# Binding a strand edge and its neighboring helix on craniofacial development protein 2

An exposed strand edge beside a partly hydrophobic helix poses a mixed chemical problem. A binder has to satisfy backbone hydrogen-bonding groups, cover nonpolar side chains and accommodate the charges around them. This was the site presented by craniofacial development protein 2 from Aquatica leii. Every structure and binding outcome described here was computed rather than measured.

Target sequence: MIQPGKIRDIVQTLEKYKIDIIAIQELRWAEEGEINKSNYTIFWSGGKKQGNNGTGFIVTQKQMKNIIKFEAINDRISKLRIRGQISNTTLICVYAPTEVDTNEKKEDFYEKLIRECEKTP

Starting minibinder: MSLRLDTRELPNGTRVVSLSIDGRPFLLLFPPGNPGPPSDDPEAIEEFRARLERALERRRRRR

Computed backbone of the complex, before any changes:
Amino acid sequence: MIQPGKIRDIVQTLEKYKIDIIAIQELRWAEEGEINKSNYTIFWSGGKKQGNNGTGFIVTQKQMKNIIKFEAINDRISKLRIRGQISNTTLICVYAPTEVDTNEKKEDFYEKLIRECEKTP
Amino acid sequence: MSLRLDTRELPNGTRVVSLSIDGRPFLLLFPPGNPGPPSDDPEAIEEFRARLERALERRRRRR
Repeated sequence: MIQPGKIRDIVQTLEKYKIDIIAIQELRWAEEGEINKSNYTIFWSGGKKQGNNGTGFIVTQKQMKNIIKFEAINDRISKLRIRGQISNTTLICVYAPTEVDTNEKKEDFYEKLIRECEKTP
Repeated sequence: MSLRLDTRELPNGTRVVSLSIDGRPFLLLFPPGNPGPPSDDPEAIEEFRARLERALERRRRRR
């Protein structure tokens, strides 16, 4: 489970740079979920095994009215669909494989990423 | 078929890859410290693009 201090540091970054939506990684929380706090909401995707990387988003509460959907794909890919004035937008948080990962793992990641892009309206 | 890619970095260190597949736009976000392609490394960016292109080609052949 991610340490509370790490979340506090990320939230401070939101306030410092006046950012409403920030992509995050390495929560190492299993499964997926949504935690609503007074000033922000945390969305995460950790996959089946605890201790894996994990991706997600932190969103300020003032921007939550524009969030249509969070989709937990796996520990390396998550999607956040956002309402826009003219058209909607999907943000995709990614944790790409490193040089030490096998070619099979790299290829699987890119295939899943393309599949998710093609699913996006 | 076309795949276009542009990369930039936000003030907090998040890299943003603007991706267009056949005219459809996507935004990929790489949080700080992520192993994704650095915005100042053209070779890494080209490798990322090539892997995406190969994956797209494989998927379309299955259709």

In the starting model, the third strand of the 63-residue binder paired with target Ile92 and Val94. The following loop lay against target Gln25 and Tyr95, and the binder's helix covered target Tyr110 and Ile114. Each round mutated the reference, meaning the best design up to that point.

## The helix face and flanking loops

In round 1, the sequence containing Phe48→Leu + Leu56→Ala was predicted to bind about as tightly as the starting design, which remained the reference. On the binder's helix, Leu48 still met target Tyr110, while Ala56 only grazed target Ile114. Neither position appeared to need its full bulk.

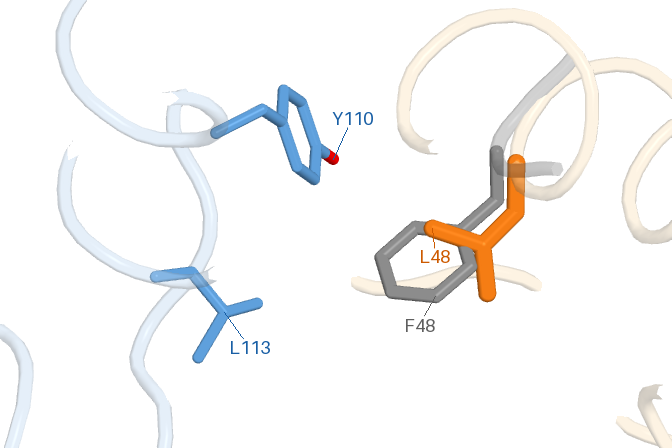
Phe48→Leu beside target Tyr110 and Leu113, with the old side chain gray, the new one orange and target residues blue. In every panel, a dashed line is a polar contact in that particular model; some don't hold up in repeat predictions, and the text doesn't count them.

When Asn12→Ser + Leu52→Ile was modeled in round 2, the complex was essentially unaffected, and the reference stood. The shorter serine in the binder's early loop drew back from target Tyr17 and Ile19. In the helix, Ile52 kept target Tyr110 and Ile114 but missed Leu113, a contact that seemed dispensable.

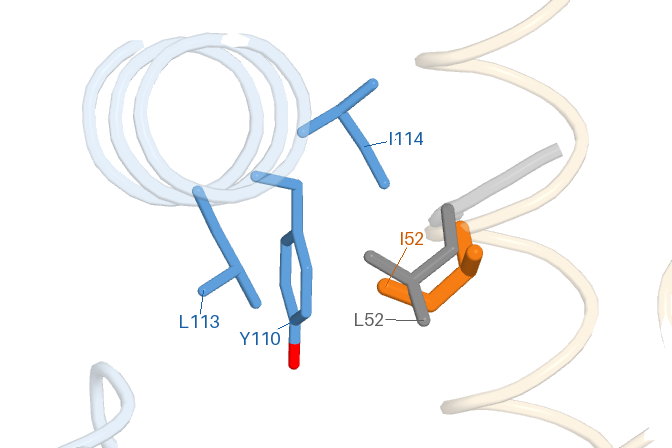
Leu52→Ile with target Tyr110, Leu113 and Ile114.

Round 3 changed the binder by Arg24→Lys + Pro31→Ile. Predicted binding was impaired, and the pair was dropped. Lys24, on the third strand, still hydrogen-bonded to the backbone of target Thr120 and added that of Glu118. In the loop, Ile31 retained target Ala23 and Gln25 but lost Ile24 and Cys93, suggesting that proline's compact ring fitted better.

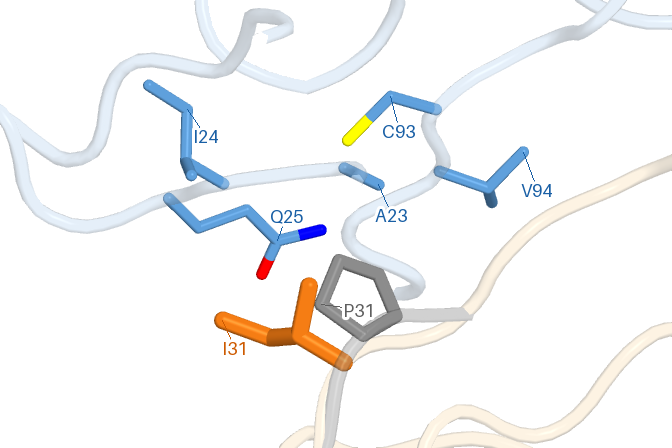
Pro31→Ile with target Ala23, Ile24, Gln25 and Cys93.

As I read the prediction for round 4, Leu19→Met + Phe26→Tyr was a non-event for binding and left the reference in place. Binder position 19, on the second strand, only brushed target Cys117 with either side chain. On the third strand, Tyr26 preserved the packing against target Cys117 and Thr120 and added a hydrogen bond to the Cys117 backbone, without evident benefit.

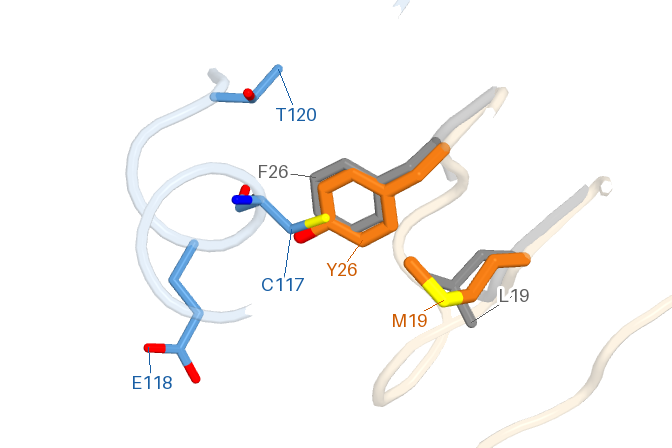
Leu19→Met + Phe26→Tyr with target Cys117, Glu118 and Thr120.

In round 5, the sequence containing Asn34→Val + Arg63→Tyr was predicted to bind more loosely and was set aside. Val34 stayed against target Gln25 and Tyr95 but could not make asparagine's hydrogen bonds to Gln25 and the Val94 backbone. The binder's terminal residue had no lasting target contact in either form. Binder Arg58 also lost its salt bridge to target Glu111, so the cost may have extended beyond the loop.

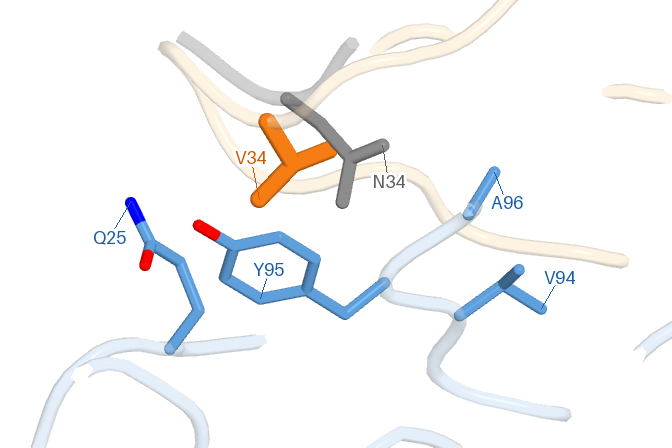
Asn34→Val with target Gln25, Val94, Tyr95 and Ala96.

When Pro31→Gly + Arg51→Thr was modeled in round 6, the complex was destabilized, and the reference held. Gly31 made a backbone hydrogen bond to target Gln25 but gave up all of proline's packing. In the helix, Thr51 kept target Tyr110 while shedding both the contact and the potential repulsion with Lys106. Taken with round 3, this hinted that proline's shape and rigidity mattered, although neither round isolated it.

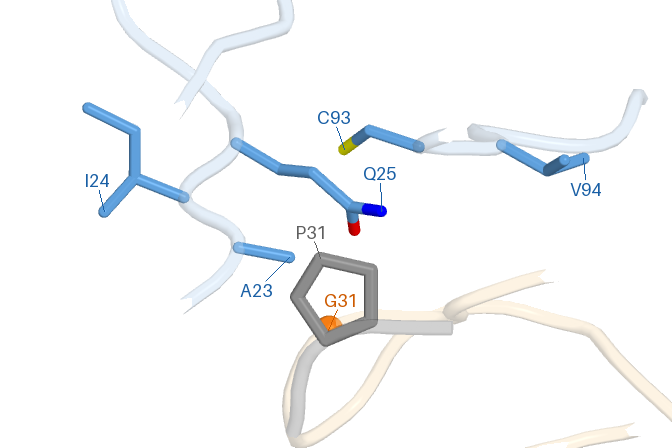
Pro31→Gly with target Ala23, Ile24, Gln25 and Cys93.

## The rim of the interface

Round 7 changed the binder by Asn12→Glu + Arg59→Tyr. Predicted binding was enhanced, and this design became the reference. Glu12 kept the loop's contacts with target Tyr17 and Ile19 and reached Thr13. On the helix, Arg59 had formed a salt bridge with target Glu118 while sitting near the like-charged Arg115. Tyr59 lay against both and against Ile114, and binder Arg24 now paired with target Glu118. Exchanging repulsion for aromatic packing plausibly helped, but the mutations' shares could not be separated.

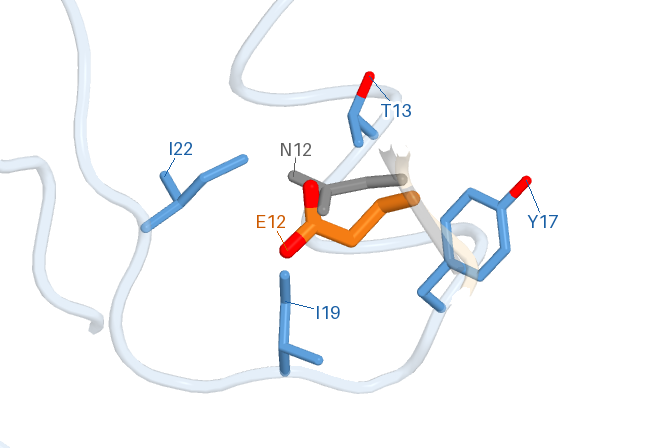
Asn12→Glu with target Thr13, Tyr17, Ile19 and Ile22.

In round 8, I read Leu28→Met + Tyr59→Met as a loss for predicted binding, and neither was kept. On the third strand, Leu28 had contacted target Ile92 and Leu113, whereas methionine touched Val94 instead. Met59 kept tyrosine's neighbors. Either the lost bridge between the target's strand and helix or the missing aromatic surface could have been responsible.

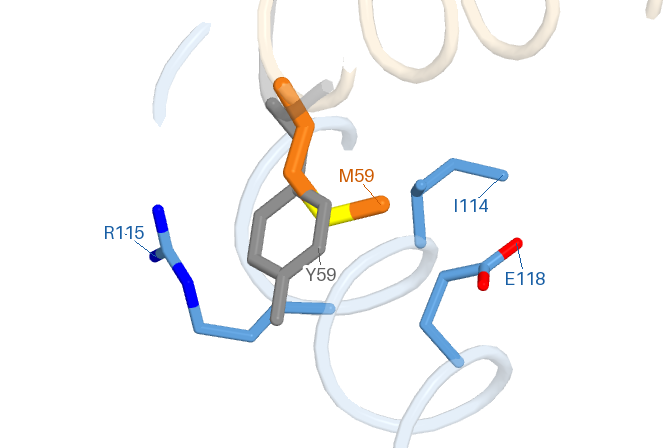
Tyr59→Met with target Ile114, Arg115 and Glu118.

In round 9, the sequence containing Phe26→Gln + Gly36→Ser was predicted to bind with much the same tightness and was not adopted. Gln26 covered target Cys117 and Thr120 as the ring had, and hydrogen-bonded to the Cys117 backbone, so aromaticity looked optional there. In the loop, glycine had skimmed target Ala96, while serine bonded to the Pro97 backbone and touched Thr98.

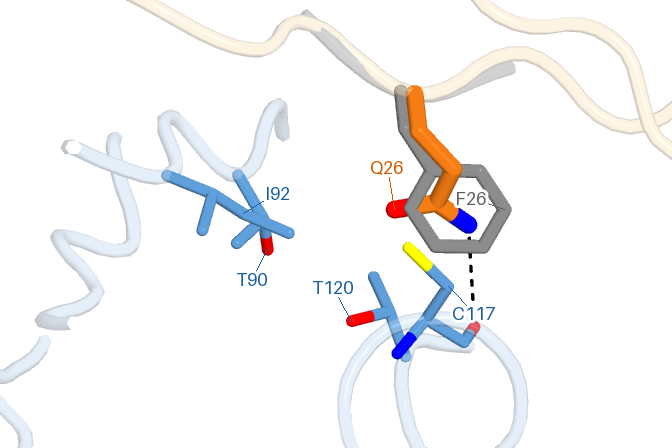
Phe26→Gln with target Thr90, Ile92, Cys117 and Thr120.

When Glu12→Val + Phe30→Tyr was modeled in round 10, the complex was destabilized, leaving the reference unchanged. Val12 still met target Thr13, Tyr17 and Ile19, and Tyr30 on the third strand still met target Val94. Binder Leu52 lost target Leu113, but that had also happened in neutral rounds. The contacts did not explain this result.

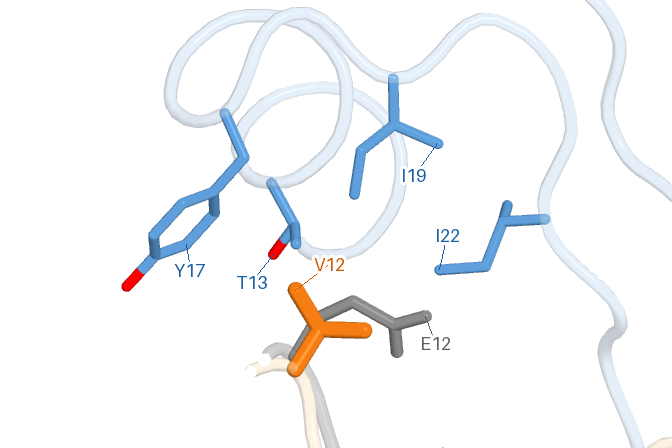
Glu12→Val with target Thr13, Tyr17, Ile19 and Ile22.

## The strands and the adjoining loop

Round 11 changed the binder by Asp6→Ser + Asn34→Ala. Predicted binding improved, and both mutations entered the reference. Position 6, on the first strand, stayed clear of the target. Ala34 surrendered the hydrogen bonds to target Gln25 and Val94 and the contact with Tyr95. Meanwhile binder Leu27 gained a backbone hydrogen bond with target Thr90, and binder Leu28 reached target Val94. A residue smaller than asparagine or valine may have let the strand settle, though removing the charge at position 6 could also have contributed.

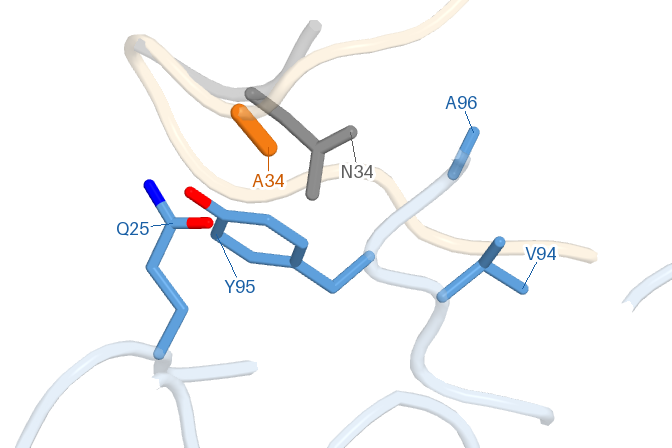
Asn34→Ala with target Gln25, Val94, Tyr95 and Ala96.

To my eye, Thr7→Val + Leu27→Arg in round 12 made no real difference to computed binding, and the reference stayed. Position 7, on the first strand, remained outside the interface. Arg27 lost the backbone pairing with target Thr90 but kept that with Ile92. It still rested on target Leu91, presumably using its aliphatic stem as a substitute for leucine.

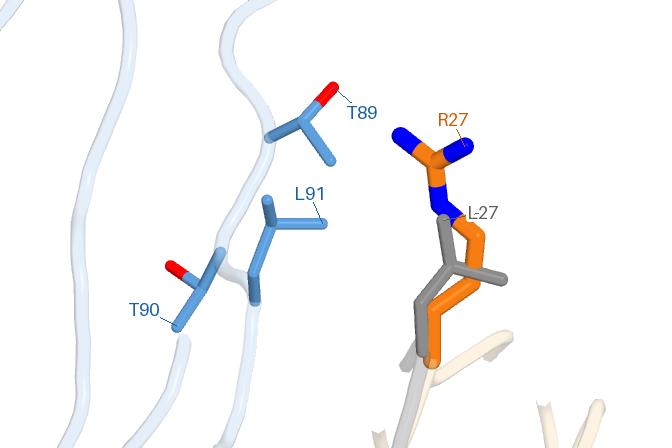
Leu27→Arg with target Thr89, Thr90 and Leu91.

In round 13, the sequence containing Leu5→Ala + Gly36→Asn was predicted to bind about as tightly as the reference and did not replace it. First-strand position 5 had no persistent target partner before or after. Asn36 hydrogen-bonded to the backbone of target Pro97, as serine had, again without a net gain. Binder Phe48 and Leu52 lost contact with target Tyr110 and Leu113, respectively.

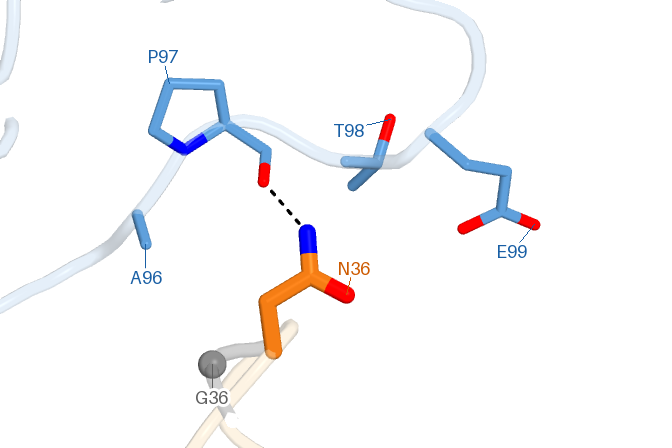
Gly36→Asn with target Ala96, Pro97, Thr98 and Glu99.

When Phe30→Trp + Ala34→His was modeled in round 14, the complex was destabilized, and the pair was discarded. Trp30 extended from target Val94 to Ala96, while His34 restored a hydrogen bond to target Gln25 and contact with Tyr95. However, the strand contacts gained in round 11 disappeared, as did binder Arg24's bond to target Thr120. Extra bulk may have bought local contacts at the expense of the strand's seating.

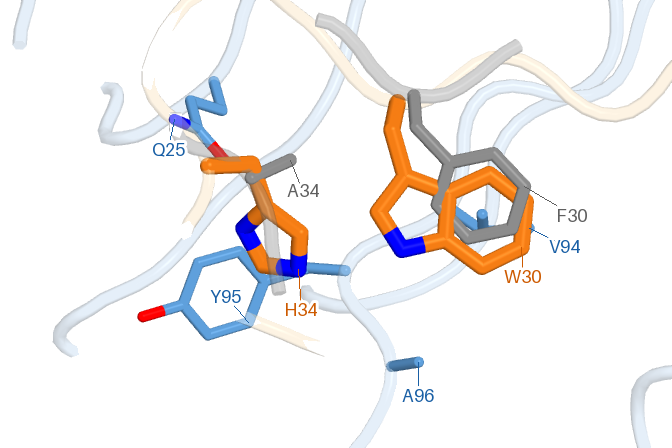
Phe30→Trp + Ala34→His with target Gln25, Val94, Tyr95 and Ala96.

Round 15 changed the binder by Ile21→Glu + Phe26→Tyr. Predicted binding was severely impaired, and the reference was retained. Ile21, on the second strand, had rested against target Cys117. Glutamate instead put a negative charge near target Glu118, whose salt bridge with binder Arg24 was lost. Tyr26 kept the ring's contacts and had been tolerated in round 4, making the new carboxylate the likelier cause.

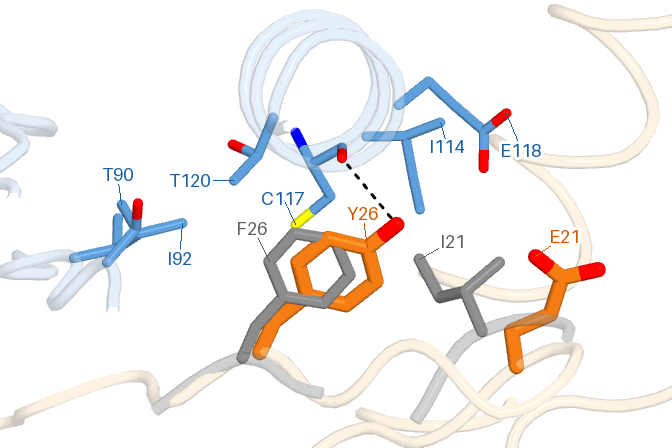
Ile21→Glu + Phe26→Tyr with target Ile114, Cys117, Glu118 and Thr120.

In round 16, I saw Leu29→Tyr + Phe48→Tyr as a loss for modeled binding, and it went no further. Tyr29 preserved the third strand's packing with target Ala23 and Leu91 and its backbone pairing, and Tyr48 stayed on target Tyr110. Farther away, binder Ile21 left target Cys117, and binder Arg24 lost its bonds to the target's Cys117 and Thr120 backbone. The local contacts offered no explanation.

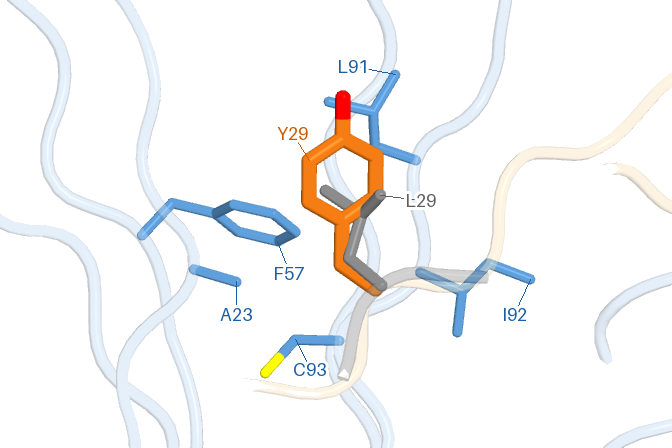
Leu29→Tyr with target Ala23, Phe57, Leu91 and Ile92.

In round 17, the sequence containing Leu29→Arg + Pro35→Gly was predicted to bind more loosely and was not carried forward. Arg29 kept leucine's contacts but brought a charge beside nonpolar target Ala23 and Leu91. In the loop, Gly35 traded packing against target Tyr95, Ala96 and Thr98 for a backbone hydrogen bond with Ala96. Binder Leu28 and Leu52 both lost target Leu113. A poorly solvated charge or a floppier loop could account for the decline.

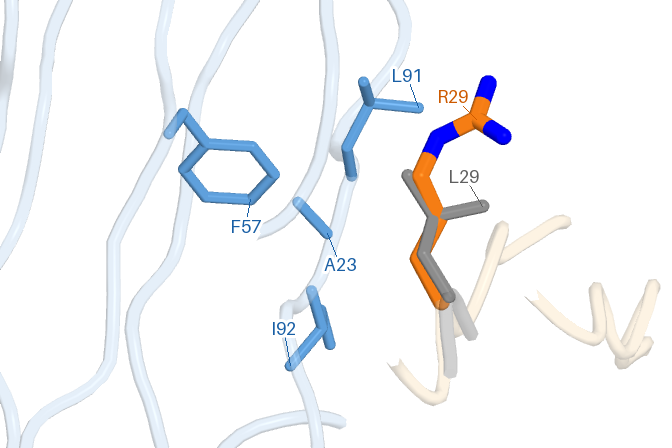
Leu29→Arg with target Ala23, Phe57, Leu91 and Ile92.

## The interface as a whole

The best design came from round 11 and carried Asp6→Ser + Asn12→Glu + Asn34→Ala + Arg59→Tyr. It was predicted to bind far better than the start, with a confidently modeled interface.

Final sequence: MSLRLSTRELPEGTRVVSLSIDGRPFLLLFPPGAPGPPSDDPEAIEEFRARLERALERYRRRR

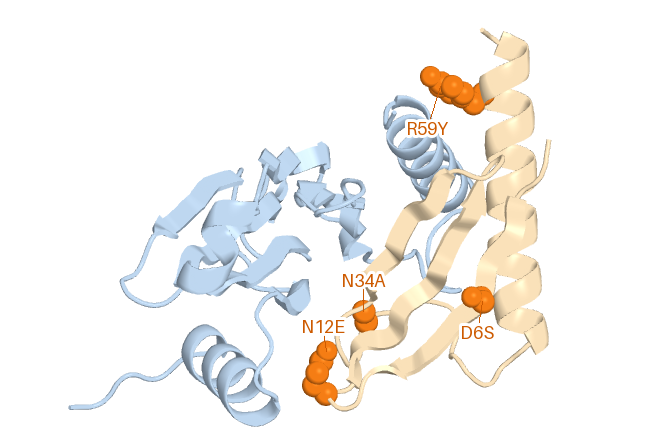
The final complex, with the target pale blue, the binder pale orange and side chains that differ from the start as orange spheres.

The predictions favored a binder whose residues 27 to 29 paired with the backbone of target Thr90, Ile92 and Val94. Along that strand and its loop, they preferred leucine at binder positions 28 and 29, phenylalanine at 30, proline at 31 and 35, and a small alanine at 34. Against the target helix, they favored nonpolar side chains at binder positions 21, 48, 52 and 56, with some latitude at the last three, and tyrosine at 59. At the rim, binder Glu12 lay against target Tyr17 and Ile19, binder Arg24 and Arg60 paired with target Glu118, and binder Arg62 paired with target Glu111. Binder positions 26, 27 and 36 tolerated polar replacements.

Because mutations came in pairs, these individual preferences remained inferences. The strongest predicted warning was against an acidic residue at binder position 21, next to target Glu118. The models also disfavored replacing Pro31 or Pro35 and enlarging binder positions 29, 30 or 34, even where the change added a hydrogen bond.